The target is a HicB family protein from Streptomyces.

Target sequence: MITYKATAERRGPFWVVRVDGLPEGEQNTTQGLTWTEAHENARDLVSLVLGIDDDPAAYAVELLLAEASGRTTPTH

Starting nanobody (VHH) binder, numbered sequentially along the chain: EVQLVESGGGLVQAGGFLRLSCELRGSSVSLKVMAWFRQAPGKEREFVAGMDKDALYAEFVKGRFTISRDNAKSTVYLQMSSLKPEDTAIYFCARVLGKLKHVNPEYGAYWGRGTQVTVSS

Predicted structure:
Amino acid sequence: MITYKATAERRGPFWVVRVDGLPEGEQNTTQGLTWTEAHENARDLVSLVLGIDDDPAAYAVELLLAEASGRTTPTH
Amino acid sequence: EVQLVESGGGLVQAGGFLRLSCELRGSSVSLKVMAWFRQAPGKEREFVAGMDKDALYAEFVKGRFTISRDNAKSTVYLQMSSLKPEDTAIYFCARVLGKLKHVNPEYGAYWGRGTQVTVSS
Repeated sequence: MITYKATAERRGPFWVVRVDGLPEGEQNTTQGLTWTEAHENARDLVSLVLGIDDDPAAYAVELLLAEASGRTTPTH
Repeated sequence: EVQLVESGGGLVQAGGFLRLSCELRGSSVSLKVMAWFRQAPGKEREFVAGMDKDALYAEFVKGRFTISRDNAKSTVYLQMSSLKPEDTAIYFCARVLGKLKHVNPEYGAYWGRGTQVTVSS
């Protein structure tokens, strides 16, 4: 079983989540209103990008708080 | 890799109809929450219609467009009728990551490449 690390940063009303270890050129970022939703959406993103069933036994996502200056993206 | 493949776009006269299709291609991925967005030149991408278990429509398309799905074919449809020139846009299929109500177009969905719809006067 593979565990994908992801980092979450608070941006306005959302947690913005970046998932590590996905193929280059693929979408690696998603969001959630709560930590639980952000985690669920990150799992969903991995399932979509890799084309695999989102079975808990197939892979895991470890969601971590980002080391950040607490900022929104410059363009948002 | 998972792909969203839109089809059914084209050129149509005002008052006409089109049916857009979007197939979610992948070995084990379910549709879950699907949506259609559109983007006209120089404009931001805007929500058109979405479906989890129930359909939700943008106010400007209510009554003219119908979203539906066929889970056995992993396909979502947008039936468009009473088309107007202002409906001209690239129509994007989206697999929503989370809930329709609060989706951020940049981070809230996995996107298809789009299909062009052109409505002539």

All structures and outcomes described here are computational predictions, and none comes from a laboratory measurement.

The first variant carries S28Y in the binder's CDR1, where the serine only grazes target loop residues G51, I52 and D53. The replacement is computed to be about neutral, so the starting design remains the incumbent, the best design so far and the parent of the next variant. The tyrosine packs against all three loop residues and the backbone of binder G98 gains a hydrogen bond to target N41, while binder V29 loses its contact with target L48. These gains and losses may simply cancel.

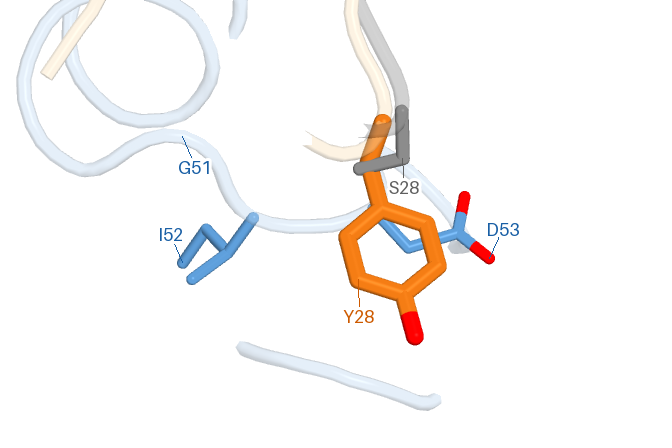
S28Y beside target G51, I52 and D53, with the old side chain in gray, the new one in orange and target residues in blue. These views use one predicted model apiece and draw its polar contacts as dashes; the text follows the consensus of the predictions, so the two can differ.

A109Y changes a CDR3 residue whose backbone forms a hydrogen bond with target Q27. It is predicted to stabilize the complex, and the variant becomes the incumbent. Y109 keeps that bond and adds no contact of its own. Elsewhere in CDR3, the backbones of L97 and N104 gain hydrogen bonds to target Q31, and N104 settles against target F14. The benefit therefore looks indirect, perhaps because the ring supports a loop shape that fits the target's strands.

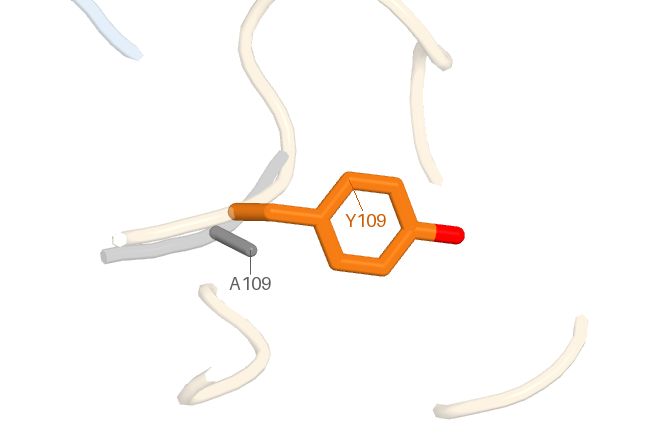
A109Y in the binder's CDR3, with no target residue near enough to be drawn.

Binder L97, in CDR3, rests against D44 and L45 on a target helix, while its backbone bonds to target Q31 and N41. The replacement L97E is computed to be strongly unfavorable. No reliable binding arrangement emerges, so there are no new contacts to interpret. A plausible cause is that glutamate brings a negative charge next to target D44 and takes away the nonpolar surface that met L45.

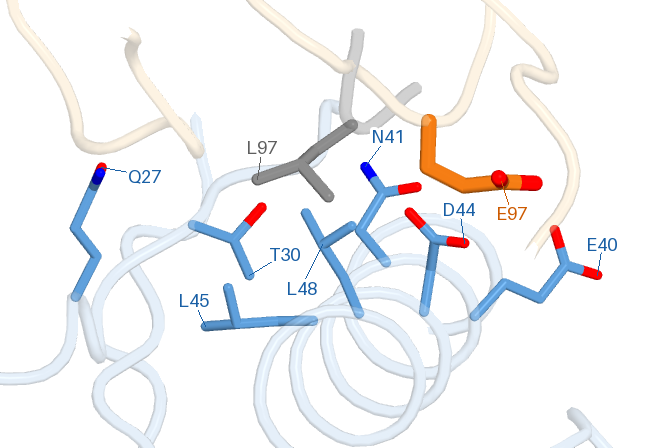
L97E among target residues including E40, N41, D44, L45 and L48.

S28T adds a methyl group to the CDR1 serine, which in the incumbent lightly brushes target G51 and D53. The predicted stability of the complex is essentially unchanged, and the serine stays. Threonine makes only a glancing contact with D53, so the extra carbon probably finds little to bury itself against.

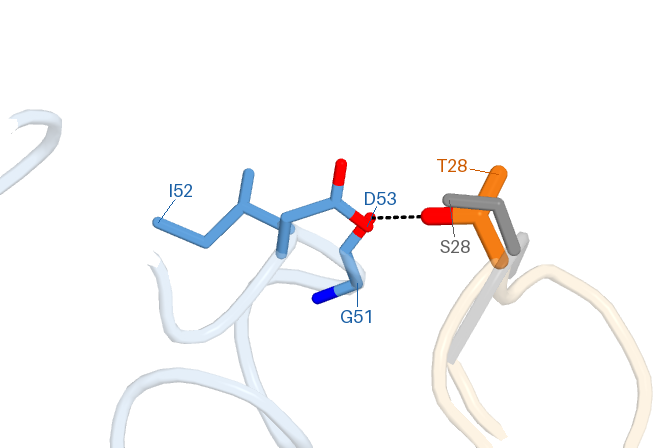
S28T next to the target loop residues G51, I52 and D53.

With L97P, proline takes the place of the binder leucine that lies on target D44 and L45. This is predicted to destabilize the complex severely, and the variant has no dependable pose. Proline lacks a backbone NH and restricts the chain's geometry, which could disrupt the bonds to target Q31 and N41. Its compact ring also has less reach than leucine.

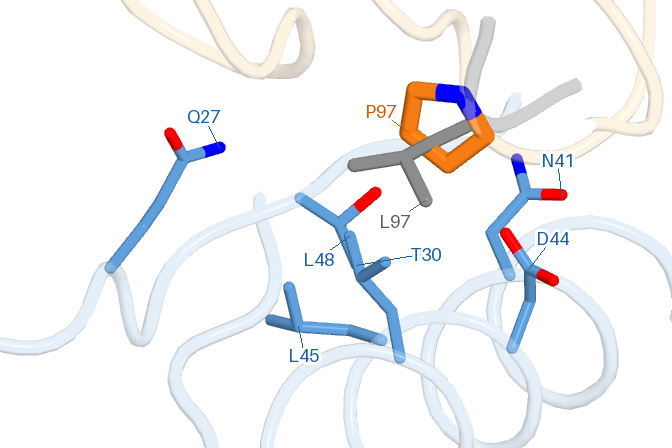
L97P with target Q27, T30, N41, D44, L45 and L48.

L97K puts a positive charge at the same binder position, where leucine touches both the acidic D44 and the nonpolar L45 of the target. The replacement is computed to be highly unfavorable, and the binder cannot be placed with confidence. Although lysine could in principle pair with D44, the cost of stripping water from a charge in a packed site probably dominates. Binder K32 and R95 also already pair with that aspartate.

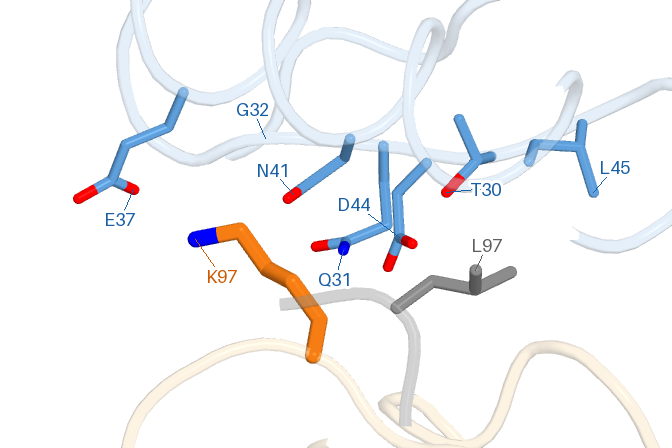
L97K laid onto the earlier design's pose, near target Q31, E37, N41, D44 and L45.

In CDR1, K32H replaces a lysine that forms salt bridges with target D44 and D54. It is computed to be neither favorable nor unfavorable, and the incumbent keeps its lysine. The histidine has no persistent contact with the target. Binder V2 gains a backbone-to-backbone hydrogen bond with target L48, while binder V29 and Y110 lose their packing on target G51 and Q27, respectively. The salt bridges may be worth little, as is common for exposed ion pairs, or the new bond may offset their loss.

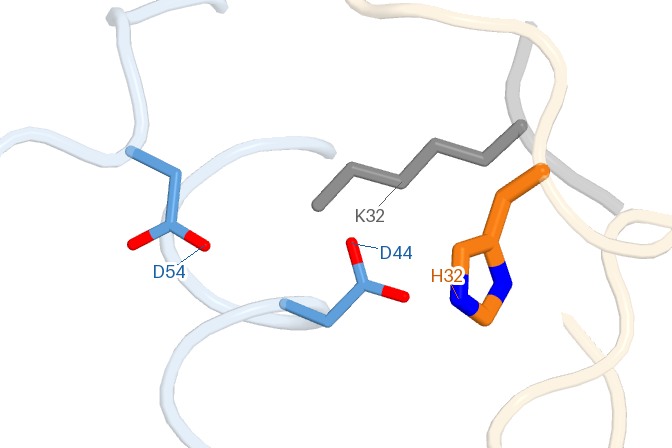
K32H with the target aspartates D44 and D54.

V96H alters a CDR3 valine that has only marginal contact with target D44. The replacement is predicted to destabilize the complex and is dropped. Histidine touches D44 just as lightly, but contacts around it shift. Binder G98 gains a backbone bond to D44, L97 loses its backbone bond to target Q31, and the salt bridges from binder K32 to target D54 and binder K99 to target E37 disappear. The valine probably helps to shape the loop in a way that a larger, polar ring does not.

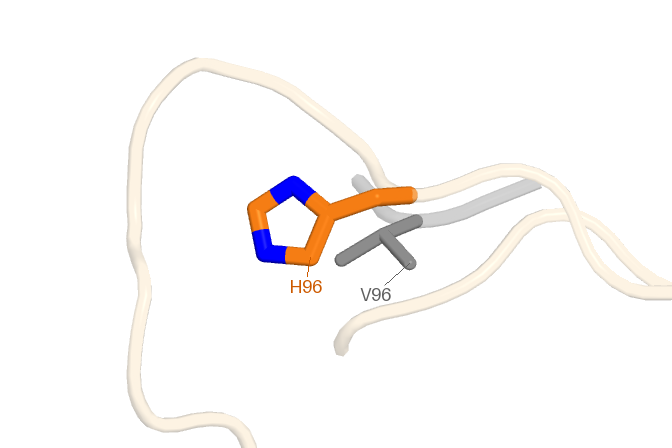
V96H in the binder, with no target residue within drawing range.

Y109W enlarges the aromatic ring at a binder position that meets target Q27 through its backbone. The change is computed to be unfavorable, so tyrosine is retained. The Q27 bond survives, and binder V2 gains packing on target V49, with new hydrogen bonds from binder G98 to target D44 and binder Y110 to target E26. However, binder L97 loses its backbone bonds to target Q31 and N41, and K32 its bridge to target D54. The bulkier indole may push CDR3 into a poorer fit.

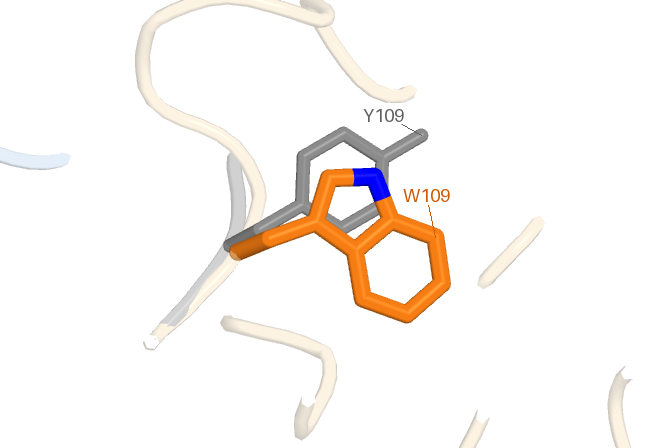
Y109W in the binder's CDR3, where no target residue lies close enough to appear.

L97H substitutes an imidazole ring for the binder's aliphatic contact with target D44 and L45. The prediction is that it destabilizes the complex, and no trustworthy pose is found. A flat, polar ring may be a poor match for the surface that leucine covers, though there are no contacts to confirm this.

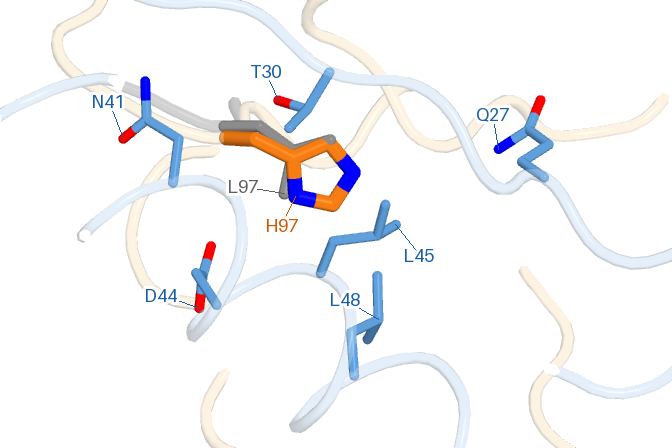
L97H surrounded by target Q27, T30, N41, D44, L45 and L48.

L97I exchanges the same leucine, with its packing on target D44 and L45, for an isomer that branches closer to the backbone. The computed effect is roughly neutral, and leucine remains in the incumbent. Isoleucine packs against target N41 and D44, without the L45 contact or the backbone bonds to Q31 and N41, and binder Y110 gains a hydrogen bond to target E26. This suggests that an aliphatic side chain of this size matters more than the exact set of contacts.

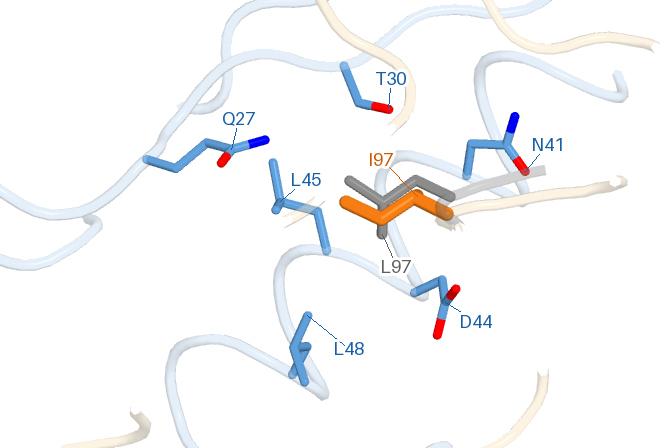
L97I facing target N41, D44, L45 and L48, with Q27 and T30 also shown.

S28H places histidine at the CDR1 position where serine skims target G51 and D53. It is computed to be favorable, giving a new incumbent that carries S28H/A109Y. The histidine itself only just reaches D53. Binder V2 gains a backbone-to-backbone bond with target L48, while binder V29 and Y110 lose their packing on target G51 and Q27. The same shifts accompany the neutral K32H, so the contacts do not explain the improvement.

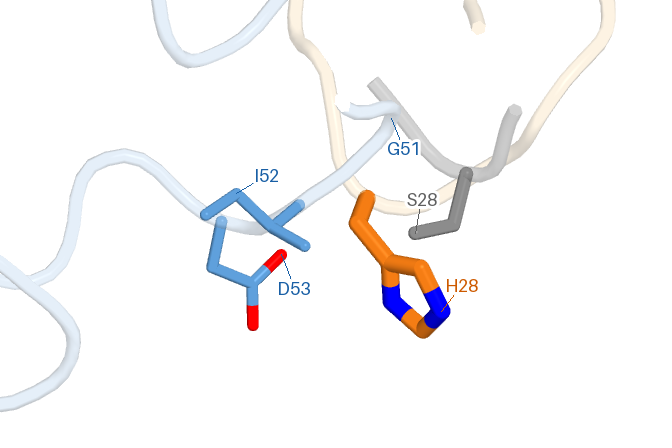
S28H alongside target G51, I52 and D53.

On this incumbent, L97R replaces the leucine that still sits against target D44 and L45. A large destabilization of the complex is predicted, with no well-defined pose for the binder. Taken with glutamate and lysine, the result suggests that this site accommodates neither sign of charge, even with an acidic target residue close by.

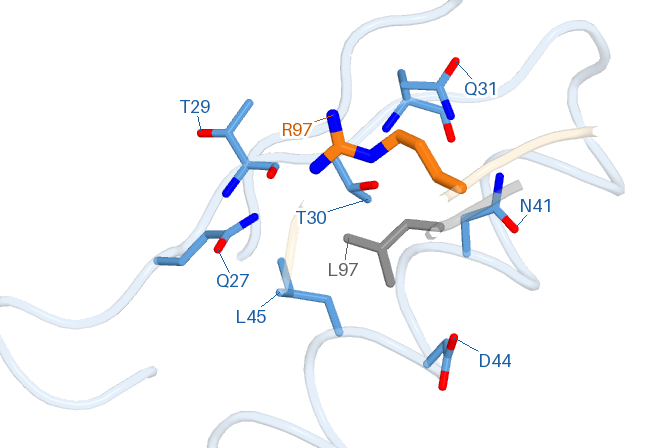
L97R superimposed on the earlier design's pose, with target residues including T30, Q31, N41, D44 and L45.

G98H gives a side chain to the CDR3 glycine that lies in faint contact with target Q31 and N41. It is computed to be very unfavorable. The histidine packs on both residues and forms a hydrogen bond with Q31. Binder Y107 and G108 gain backbone bonds to target Q31 and T29, and V29 regains target L48. Lost are the bonds from binder L97 to target Q31 and binder V2 to target L48, along with the bridge from binder K99 to target E37. The loop probably has to rearrange to fit the ring, at a cost the new contacts do not repay.

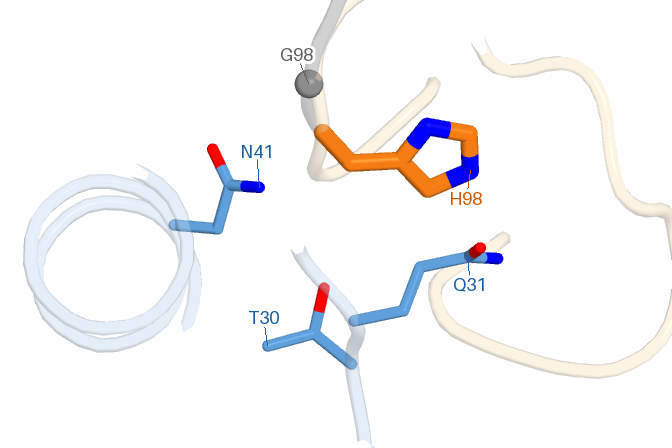
G98H near target T30, Q31 and N41.

G98S puts a much smaller side chain on the same glycine, at the edge of target Q31 and N41. The replacement is predicted to destabilize the complex greatly. Serine forms a hydrogen bond with Q31 and binder Y110 regains target Q27, but binder L97 loses both its backbone bond to Q31 and its packing on target D44. Since a small and a large side chain both fare so badly, the position probably needs glycine's lack of bulk or its backbone freedom.

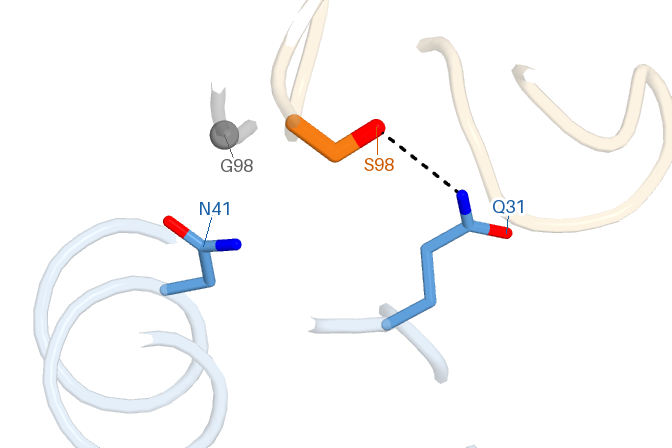
G98S with target Q31 and N41.

L97H is now tried with H28 present, again replacing the leucine that packs on target D44 and L45. Here it is computed to be strongly unfavorable. This time a pose is available: histidine bonds to target T30 and D44, keeps the backbone bond to Q31, and packs on N41, D44 and L45. Meanwhile, binder V2 and Y107 lose their backbone bonds to target L48 and T30, and binder K99 its bridge to target E37. Satisfying the polar ring seems to come at the expense of the wider fit.

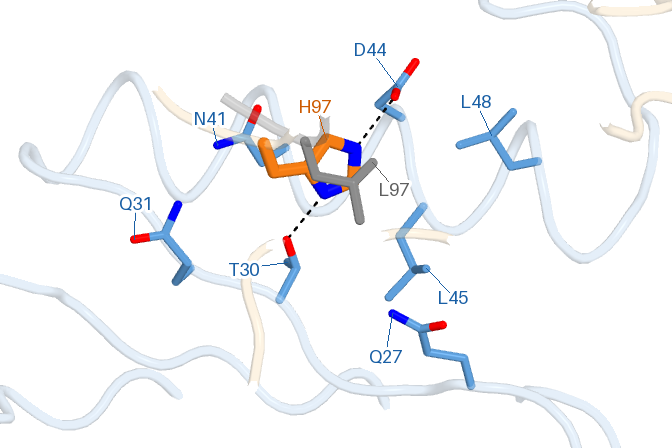
L97H amid target residues including T30, Q31, N41, D44 and L45.

H102R changes a CDR3 histidine that leans on L33 in a target loop. It is predicted to stabilize the complex by a wide margin, and the variant becomes the incumbent. Arginine packs on the same L33 and shows no new salt bridge or hydrogen bond, so the contacts leave the gain unexplained. Its long, flexible chain may cover the leucine better, or its charge may suit a target that is acidic overall.

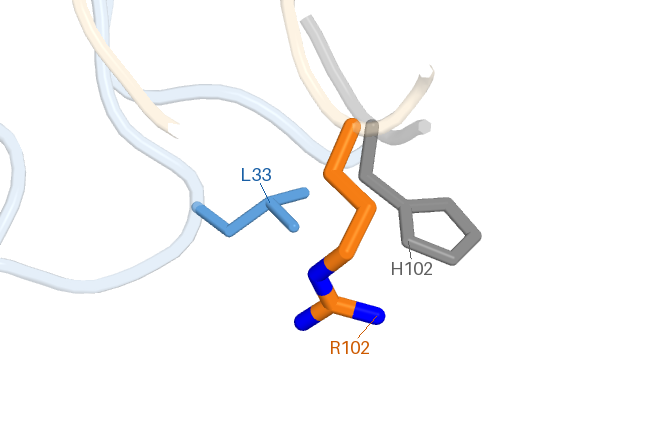
H102R beside target L33.

The best design overall carries S28H/H102R/A109Y. It is computed to be far more favorable than the starting design, and its interface is predicted with confidence.

Final sequence: EVQLVESGGGLVQAGGFLRLSCELRGSHVSLKVMAWFRQAPGKEREFVAGMDKDALYAEFVKGRFTISRDNAKSTVYLQMSSLKPEDTAIYFCARVLGKLKRVNPEYGYYWGRGTQVTVSS

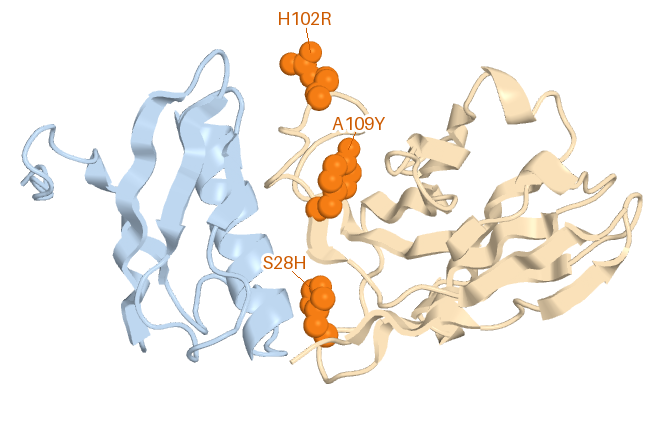
The whole final complex, with the target in pale blue, the binder in pale orange and the side chains of S28H/H102R/A109Y as orange spheres.

For this target, the predictions favor a binder whose CDR3 spans both helix and strands. On the helix, binder R95 pairs with target D44, L97 covers D44 and L45, and binder V2, R95 and Y110 gather on target L48. On the strands, binder Y107 lies across target V16, T29, T30 and Q31, while binder V103 and N104 also engage Q31. Of these binder residues only L97 is varied, so the importance of the others is inferred from contacts alone.

The favored side chains are leucine or isoleucine at binder position 97, glycine at 98, valine over histidine at 96, arginine over histidine at 102, and tyrosine over alanine or tryptophan at 109. CDR1 is more permissive, with histidine preferred at 28 and either lysine or histidine accepted at 32. The predictions argue against a charge, proline or histidine at 97, and against adding a side chain at 98. They also caution against judging a replacement by its own new contacts, since the favorable ones here add none and several that add hydrogen bonds are computed to be strongly unfavorable.